Side-chain choices for an antibody Fv against a Sel1 repeat protein

The chemical problem at this site was to cover exposed tyrosines and aliphatic side chains while accommodating the charged residues among them. The surface, mostly helical, belonged to a Sel1 repeat family protein from Verrucomicrobiota. All structures and binding outcomes here were computed, and none came from an assay.

Target: MNERIGELKIKAQNGDVHAQTYLGYIYEMGRGVNKHLRESSQWYLMAAKSGNRYAIEALEEIRRSSTGL

Starting Fv: VH: QVQLQQSGPRLVRPSQTLSLTCAISGDSITNPVVSWNWIRQSPSRGLEWLGYTFYLDRWNNDYAVSVKSRITVNPDTSRNQFTLQLNSVTPEDTALYYCARIDPPLHDWYWGQGTLVTVSS VL: QSALTQPASVSGSPGQSITISCTGTSSIIGNSKLVSWYQQHPDKAPKVLLYYASLRASGVSSRFSGSKSGNTASLTISGLQAEDQADYHCSSILSSGSYVFGGGTKLTVL

The two are predicted to dock like this:
Amino acid sequence: MNERIGELKIKAQNGDVHAQTYLGYIYEMGRGVNKHLRESSQWYLMAAKSGNRYAIEALEEIRRSSTGL
Amino acid sequence: QVQLQQSGPRLVRPSQTLSLTCAISGDSITNPVVSWNWIRQSPSRGLEWLGYTFYLDRWNNDYAVSVKSRITVNPDTSRNQFTLQLNSVTPEDTALYYCARIDPPLHDWYWGQGTLVTVSS
Amino acid sequence: QSALTQPASVSGSPGQSITISCTGTSSIIGNSKLVSWYQQHPDKAPKVLLYYASLRASGVSSRFSGSKSGNTASLTISGLQAEDQADYHCSSILSSGSYVFGGGTKLTVL
Repeated sequence: MNERIGELKIKAQNGDVHAQTYLGYIYEMGRGVNKHLRESSQWYLMAAKSGNRYAIEALEEIRRSSTGL
Repeated sequence: QVQLQQSGPRLVRPSQTLSLTCAISGDSITNPVVSWNWIRQSPSRGLEWLGYTFYLDRWNNDYAVSVKSRITVNPDTSRNQFTLQLNSVTPEDTALYYCARIDPPLHDWYWGQGTLVTVSS
Repeated sequence: QSALTQPASVSGSPGQSITISCTGTSSIIGNSKLVSWYQQHPDKAPKVLLYYASLRASGVSSRFSGSKSGNTASLTISGLQAEDQADYHCSSILSSGSYVFGGGTKLTVL
């Protein structure tokens, strides 16, 4: 079975944009993992650099929330 | 091609448990990037998300607040299917029930065919 | 009663633009980035049109656009066509991860 988080991270590190976006999502929402916005942003940034529109919007929202204002 | 096939009874008596099954073909229930959801639709309430299960190193579940005390969504890896159990039903649980495979970042949503369940005496 | 408020019906003539609103609280719409829109024809399951308030799902015409301002998300359909006659729903994701839907809007093409 290829369902482990570690396997997703390997795919994402190897340039899989869907895996990068999904990892950003689960750490942002705490979906099956503890919420971790720093790790979320790191994965979203990789996907955003490849033009993933979801990741671009999500990263902007995280940045806005982090400034708290 | 992903397909979701629903089965279960169409008539349930008040106070009993509603049980529906959603069989998956074209994907694995342990696919870590999707969730397996139940959604219902009625004229009076529209669409209502009920809950989901998904596998990410372990089985994870969440449920709508309105039904959280009465609902369970159970995966069955051996049959590649998942079930809805809704306890203590009333006529207000009468609805068209859908199962759905949801991939939130890609918005690849696949829906079952729907099962109209009537709760009455 | 839905946590998201949509008009029960809207209508328009072919070629016109129409807008459907979806209003909630700051926690449901105002601060939420995960607003989605769905089209549902009779006897069919809903189909995703827009996600993240304004991004179009694969294969969805650019006639469908979305925006969000304050506590209201909006779906705009330009160049209205007969096949656009359907029910339209909005949803959001709560901070808990739960989904909520609007009550739906019936669009009639005159």

Antibody residues carry H: for the heavy chain or L: for the light chain, and target residues have no prefix. Numbering is sequential along each chain.

1. The first mutant changed H:proline 105 to valine in CDR-H3, where the proline lay against Thr21, Tyr22 and Tyr25. It was predicted to bind far more strongly than the start and became the current lead. Valine kept those contacts and reached Tyr54, while H:Pro104 gained Tyr22. A branched, nonpolar side chain on a less constrained backbone probably fitted this aromatic patch better.

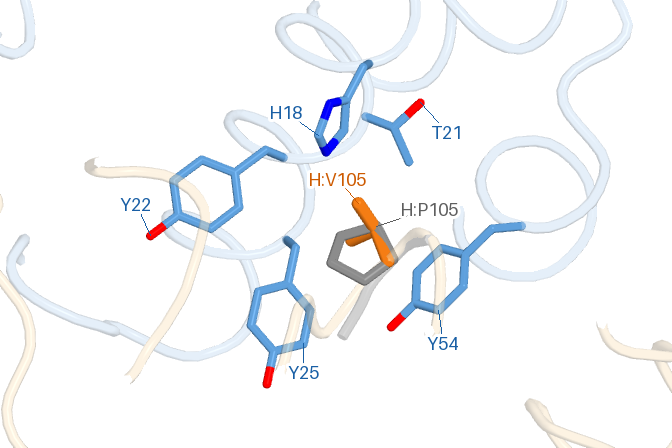
H:proline 105 (gray) to valine (orange), with target Thr21, Tyr22, Tyr25 and Tyr54 in blue. In every panel, a dashed line is a polar contact in that particular model; the text goes by what most predictions agree on, which may be fewer bonds.

2. In CDR-L1, L:lysine 33 to arginine replaced a residue that paired with Glu57 and touched Glu61. All told, modelled binding was weaker than the current lead's. Arginine formed salt bridges with Glu28 and Glu61 and touched Ala58, but both it and L:Leu55 lacked contact with Glu57. The new pairings may not have repaid that loss.

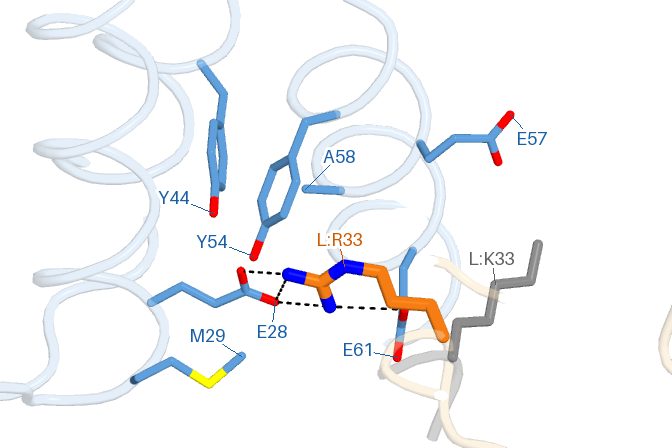
L:lysine 33 to arginine, with Glu28, Glu57, Ala58 and Glu61.

3. H:valine 33 to tyrosine altered a CDR-H1 residue resting on Leu8, His18 and Tyr22. The prediction flagged an affinity gain, and this mutant became the current lead. Tyrosine retained those partners and added Ala19, suggesting that its ring filled the space more completely.

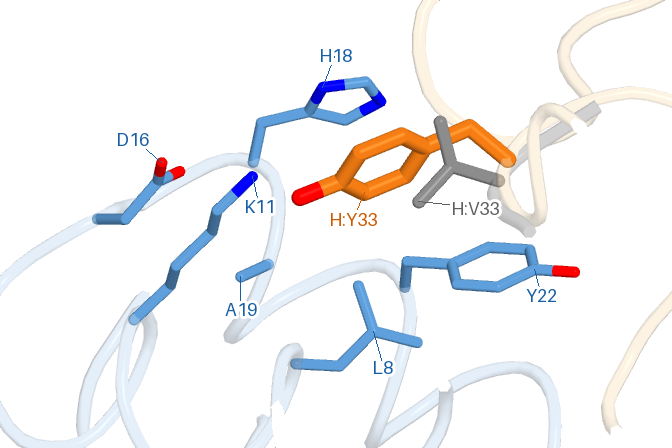
H:valine 33 to tyrosine, with Leu8, His18, Ala19 and Tyr22.

4. L:tyrosine 51 to isoleucine changed a framework residue that leaned on Tyr54. Following this substitution, predicted binding was reduced. Isoleucine made no lasting target contact, and H:His107 also lost Tyr54. The ring's reach apparently mattered.

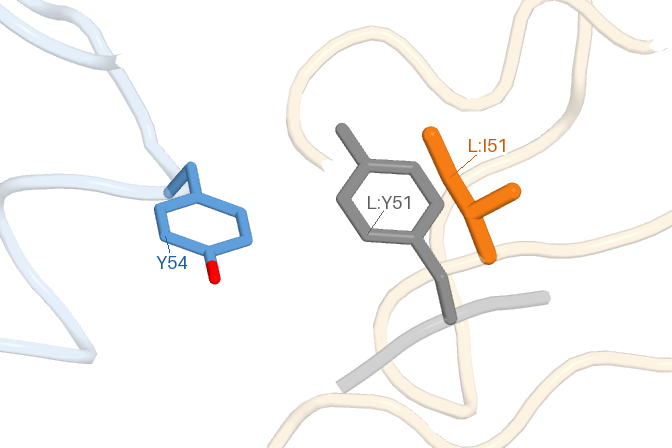
L:tyrosine 51 to isoleucine, with Tyr54.

5. H:tyrosine 33 to arginine replaced the ring contacting Leu8, His18, Ala19 and Tyr22. The mutant was expected to bind less strongly than the current lead. Arginine formed a salt bridge with Asp16 and a hydrogen bond to His18, but lost Tyr22 and sat near the positive Lys11. Several heavy-chain contacts with Arg4 also disappeared. Lost packing and repulsion plausibly outweighed the new bonds.

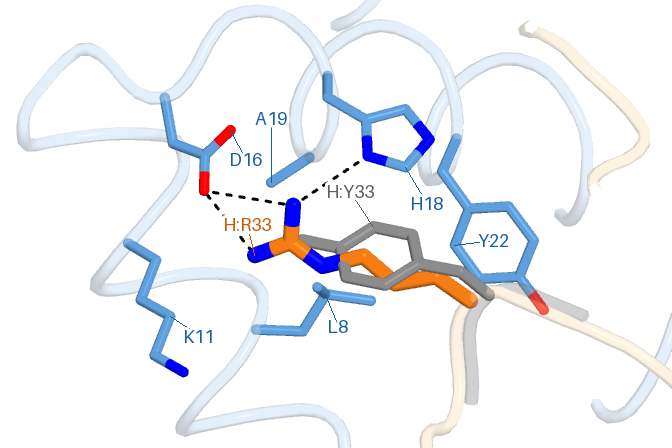
H:tyrosine 33 to arginine, with Lys11, Asp16, His18 and Tyr22.

6. H:tyrosine 33 to glutamate put the opposite charge among the same partners. Overall, computed binding was weaker. Glutamate paired with Lys11 and kept Leu8, His18 and Tyr22, but lost Ala19. Since either charge fell short despite a salt bridge, the position seemed to prefer a large neutral ring.

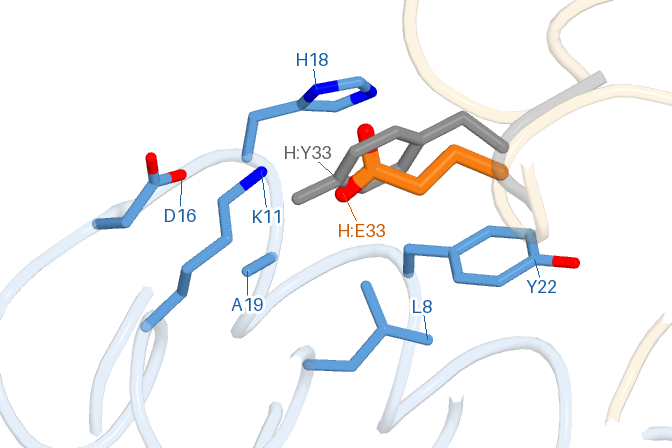
H:tyrosine 33 to glutamate, with Leu8, Lys11, His18, Ala19 and Tyr22.

7. L:isoleucine 93 to glutamate changed a CDR-L3 residue with no persistent target contact. A gain in affinity was predicted, making this the current lead. Glutamate hydrogen-bonded to Tyr25 and lay against both Tyr25 and Met29. This new attachment apparently outweighed heavy-chain contacts lost with Arg4, Gly32 and Tyr54.

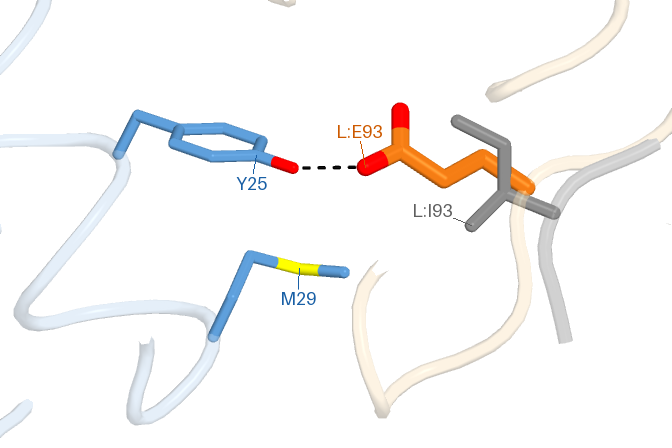
L:isoleucine 93 to glutamate, with Tyr25 and Met29.

8. L:leucine 55 to arginine replaced a CDR-L2 side chain lying against Arg53 and Glu57. After the substitution, modelled binding was reduced. Arginine made a salt bridge with Glu57 but brought its charge close to Arg53, and H:Asp57 lost its contacts with Asn2 and Glu3. Neutral leucine probably suited the mixed charges better.

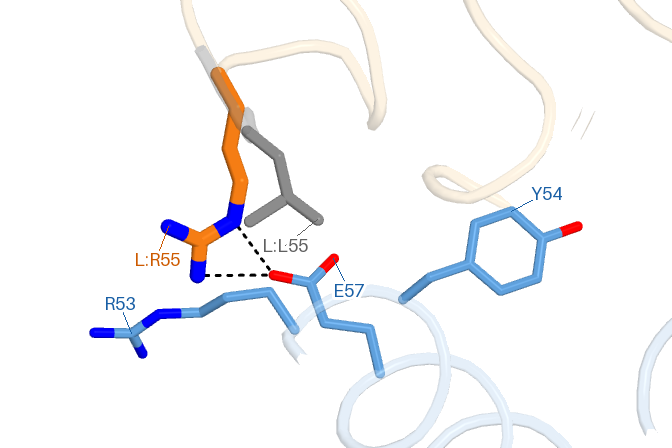
L:leucine 55 to arginine, with Arg53, Tyr54 and Glu57.

9. H:phenylalanine 54 to histidine exchanged the CDR-H2 ring that touched Arg31. This mutant was predicted to bind about as strongly as the current lead, which stayed in place. Histidine kept Arg31 and added a hydrogen bond to Tyr22, perhaps only repaying the cost of taking polar groups out of water.

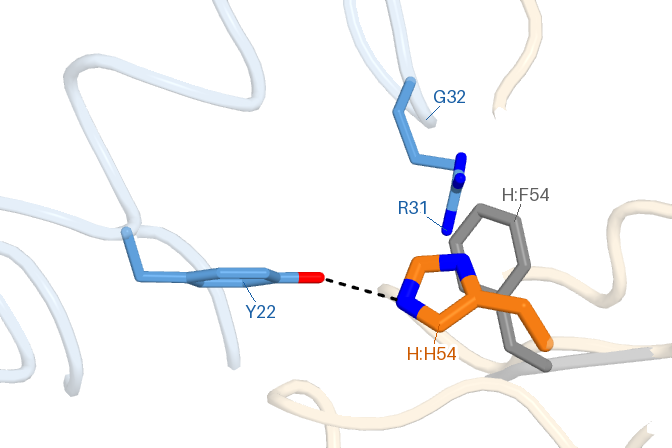
H:phenylalanine 54 to histidine, with Tyr22, Arg31 and Gly32.

10. H:aspartate 57 to leucine replaced a CDR-H2 residue that touched Asn2 and Arg4 and hydrogen-bonded to the backbone of Glu3, Arg4 and Ile5. All told, predicted binding was far weaker. Leucine touched only Ile5, and H:Tyr55 lost Arg4. The carboxylate had probably anchored the start of the target's first helix, which a hydrocarbon side chain could not do.

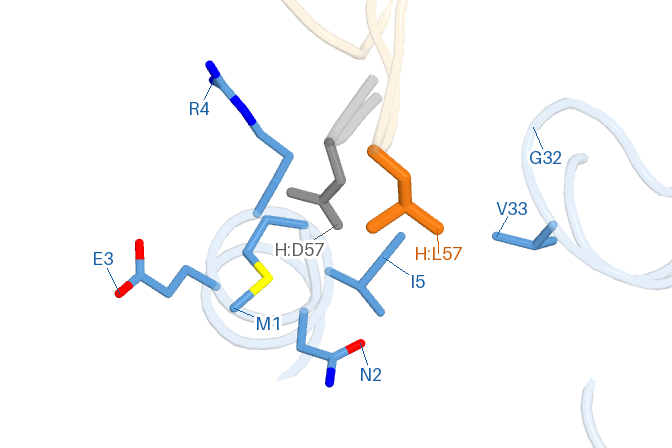
H:aspartate 57 to leucine, with Asn2, Glu3, Arg4 and Ile5.

11. L:serine 95 to phenylalanine enlarged a CDR-L3 residue that only grazed Met29. The prediction flagged little change in affinity, and the substitution was not kept. The ring settled against Met29, but H:Asp57 lost Asn2 and its bond to Glu3, possibly cancelling the benefit.

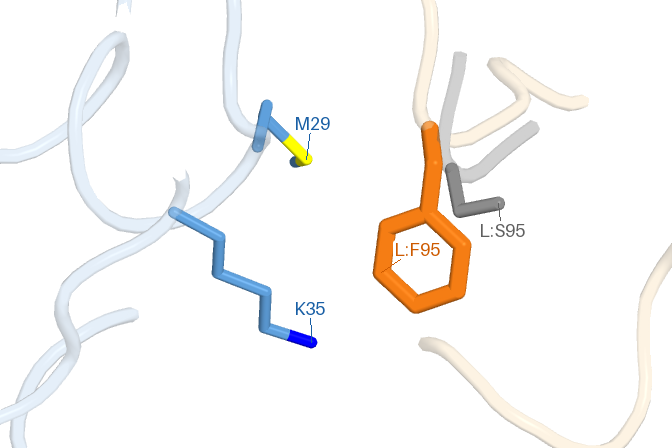
L:serine 95 to phenylalanine, with Met29 and Lys35.

12. Next door, L:leucine 94 to proline changed another residue in marginal contact with Met29. Computed binding was essentially unaltered, so the current lead stood. Proline had no stable target contact, while L:Ser96 picked up Met29. The leucine had apparently contributed little.

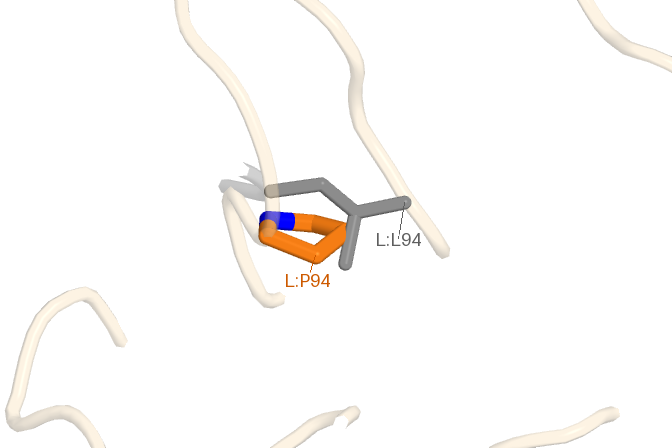
L:leucine 94 to proline, with no target residue near enough to draw.

13. H:valine 105 to glutamine changed the residue nestled among Thr21, Tyr22, Tyr25 and Tyr54. The mutant was predicted to bind far less strongly than the current lead. Glutamine touched the same residues, and although H:Thr30 lost a hydrogen bond to Arg4, the contacts hardly explained so large a drop. Burying an amide without hydrogen-bond partners was a plausible cause.

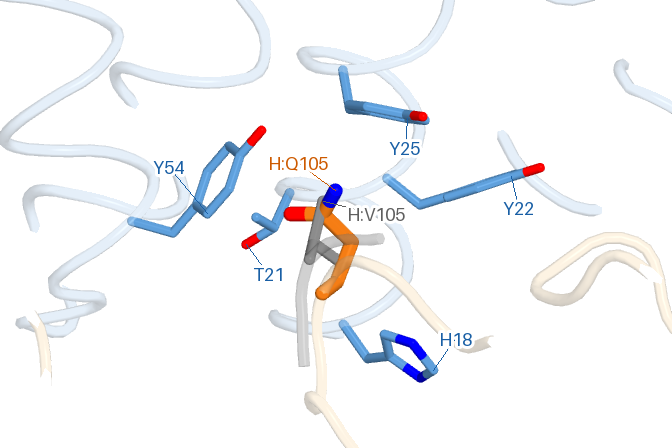
H:valine 105 to glutamine, with Thr21, Tyr22, Tyr25 and Tyr54.

14. H:tyrosine 55 to glutamate replaced a CDR-H2 ring resting on Arg4. On balance, modelled binding was about the same, and the tyrosine stayed. Glutamate formed a salt bridge with Arg4, seemingly an even trade for the ring's packing.

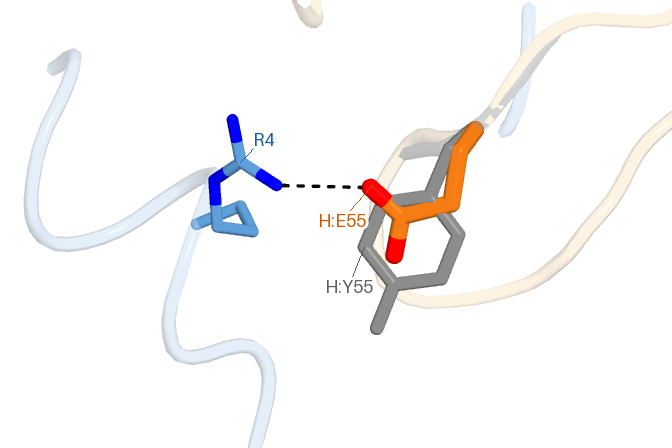
H:tyrosine 55 to glutamate, with Arg4.

15. L:leucine 34 to valine shortened a CDR-L1 side chain touching Met29. It registered as roughly neutral for predicted affinity and was not carried forward. Valine merely brushed Tyr54, but H:His107 regained Tyr54 and L:Ser32 engaged Glu61, which may have compensated.

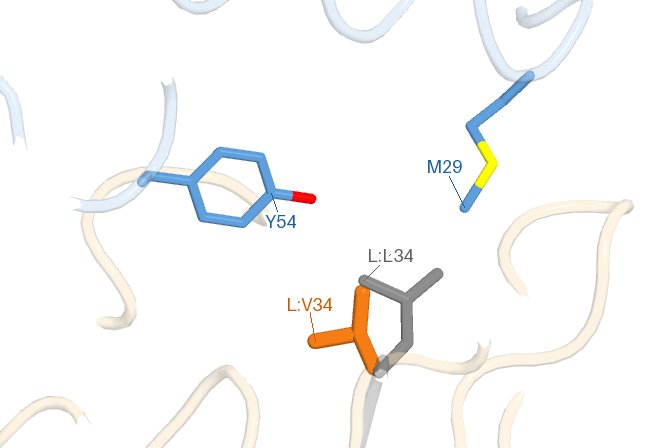
L:leucine 34 to valine, with Met29 and Tyr54.

16. H:threonine 30 to tyrosine replaced a CDR-H1 residue hydrogen-bonded to Arg4. Following the substitution, expected binding was little changed, and the current lead remained. Tyrosine touched Asn2 instead, and H:Asp57 lost some contacts, while L:Ser96 gained hydrogen bonds to Tyr25 and Arg31. Gains and losses apparently balanced.

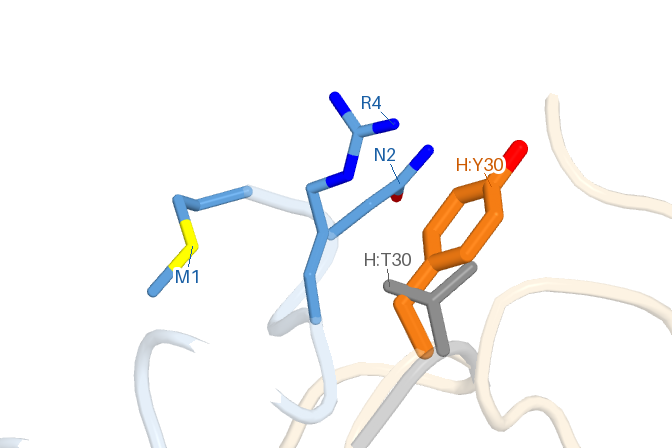
H:threonine 30 to tyrosine, with Met1, Asn2 and Arg4.

The best design overall combined H:proline 105 to valine, H:valine 33 to tyrosine and L:isoleucine 93 to glutamate. It was predicted to bind far more strongly than the start, with a confidently modelled interface.

Final Fv: VH: QVQLQQSGPRLVRPSQTLSLTCAISGDSITNPYVSWNWIRQSPSRGLEWLGYTFYLDRWNNDYAVSVKSRITVNPDTSRNQFTLQLNSVTPEDTALYYCARIDPVLHDWYWGQGTLVTVSS VL: QSALTQPASVSGSPGQSITISCTGTSSIIGNSKLVSWYQQHPDKAPKVLLYYASLRASGVSSRFSGSKSGNTASLTISGLQAEDQADYHCSSELSSGSYVFGGGTKLTVL

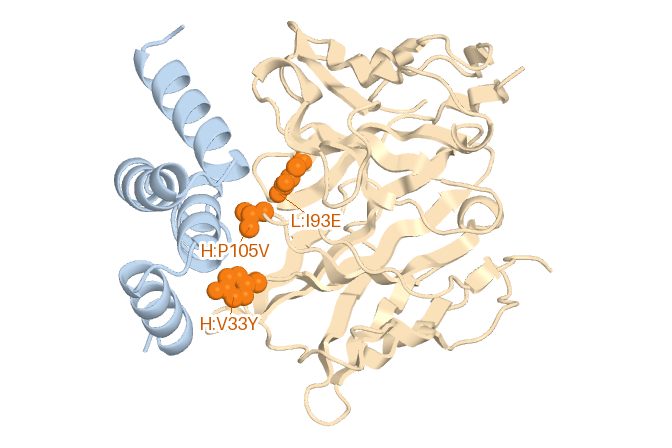
The final complex, with the target pale blue, the Fv pale orange and side chains differing from the start as orange spheres.

For this target, the predictions favored a compact nonpolar side chain at H:105 among the tyrosines, a neutral aromatic ring at H:33, and aspartate at H:57 to hold the N-terminal backbone. On the light chain they favored tyrosine at L:51 against Tyr54, a hydrogen-bond acceptor such as glutamate at L:93 for Tyr25, and leucine at L:55 and lysine at L:33 over arginine. Positions H:30, H:54, H:55, L:34, L:94 and L:95 each tolerated the one substitution tried, without clear benefit. The predictions argued most strongly against a polar amide at H:105 or a hydrophobic replacement at H:57, and also against either charge at H:33. A new salt bridge was never enough to improve predicted binding.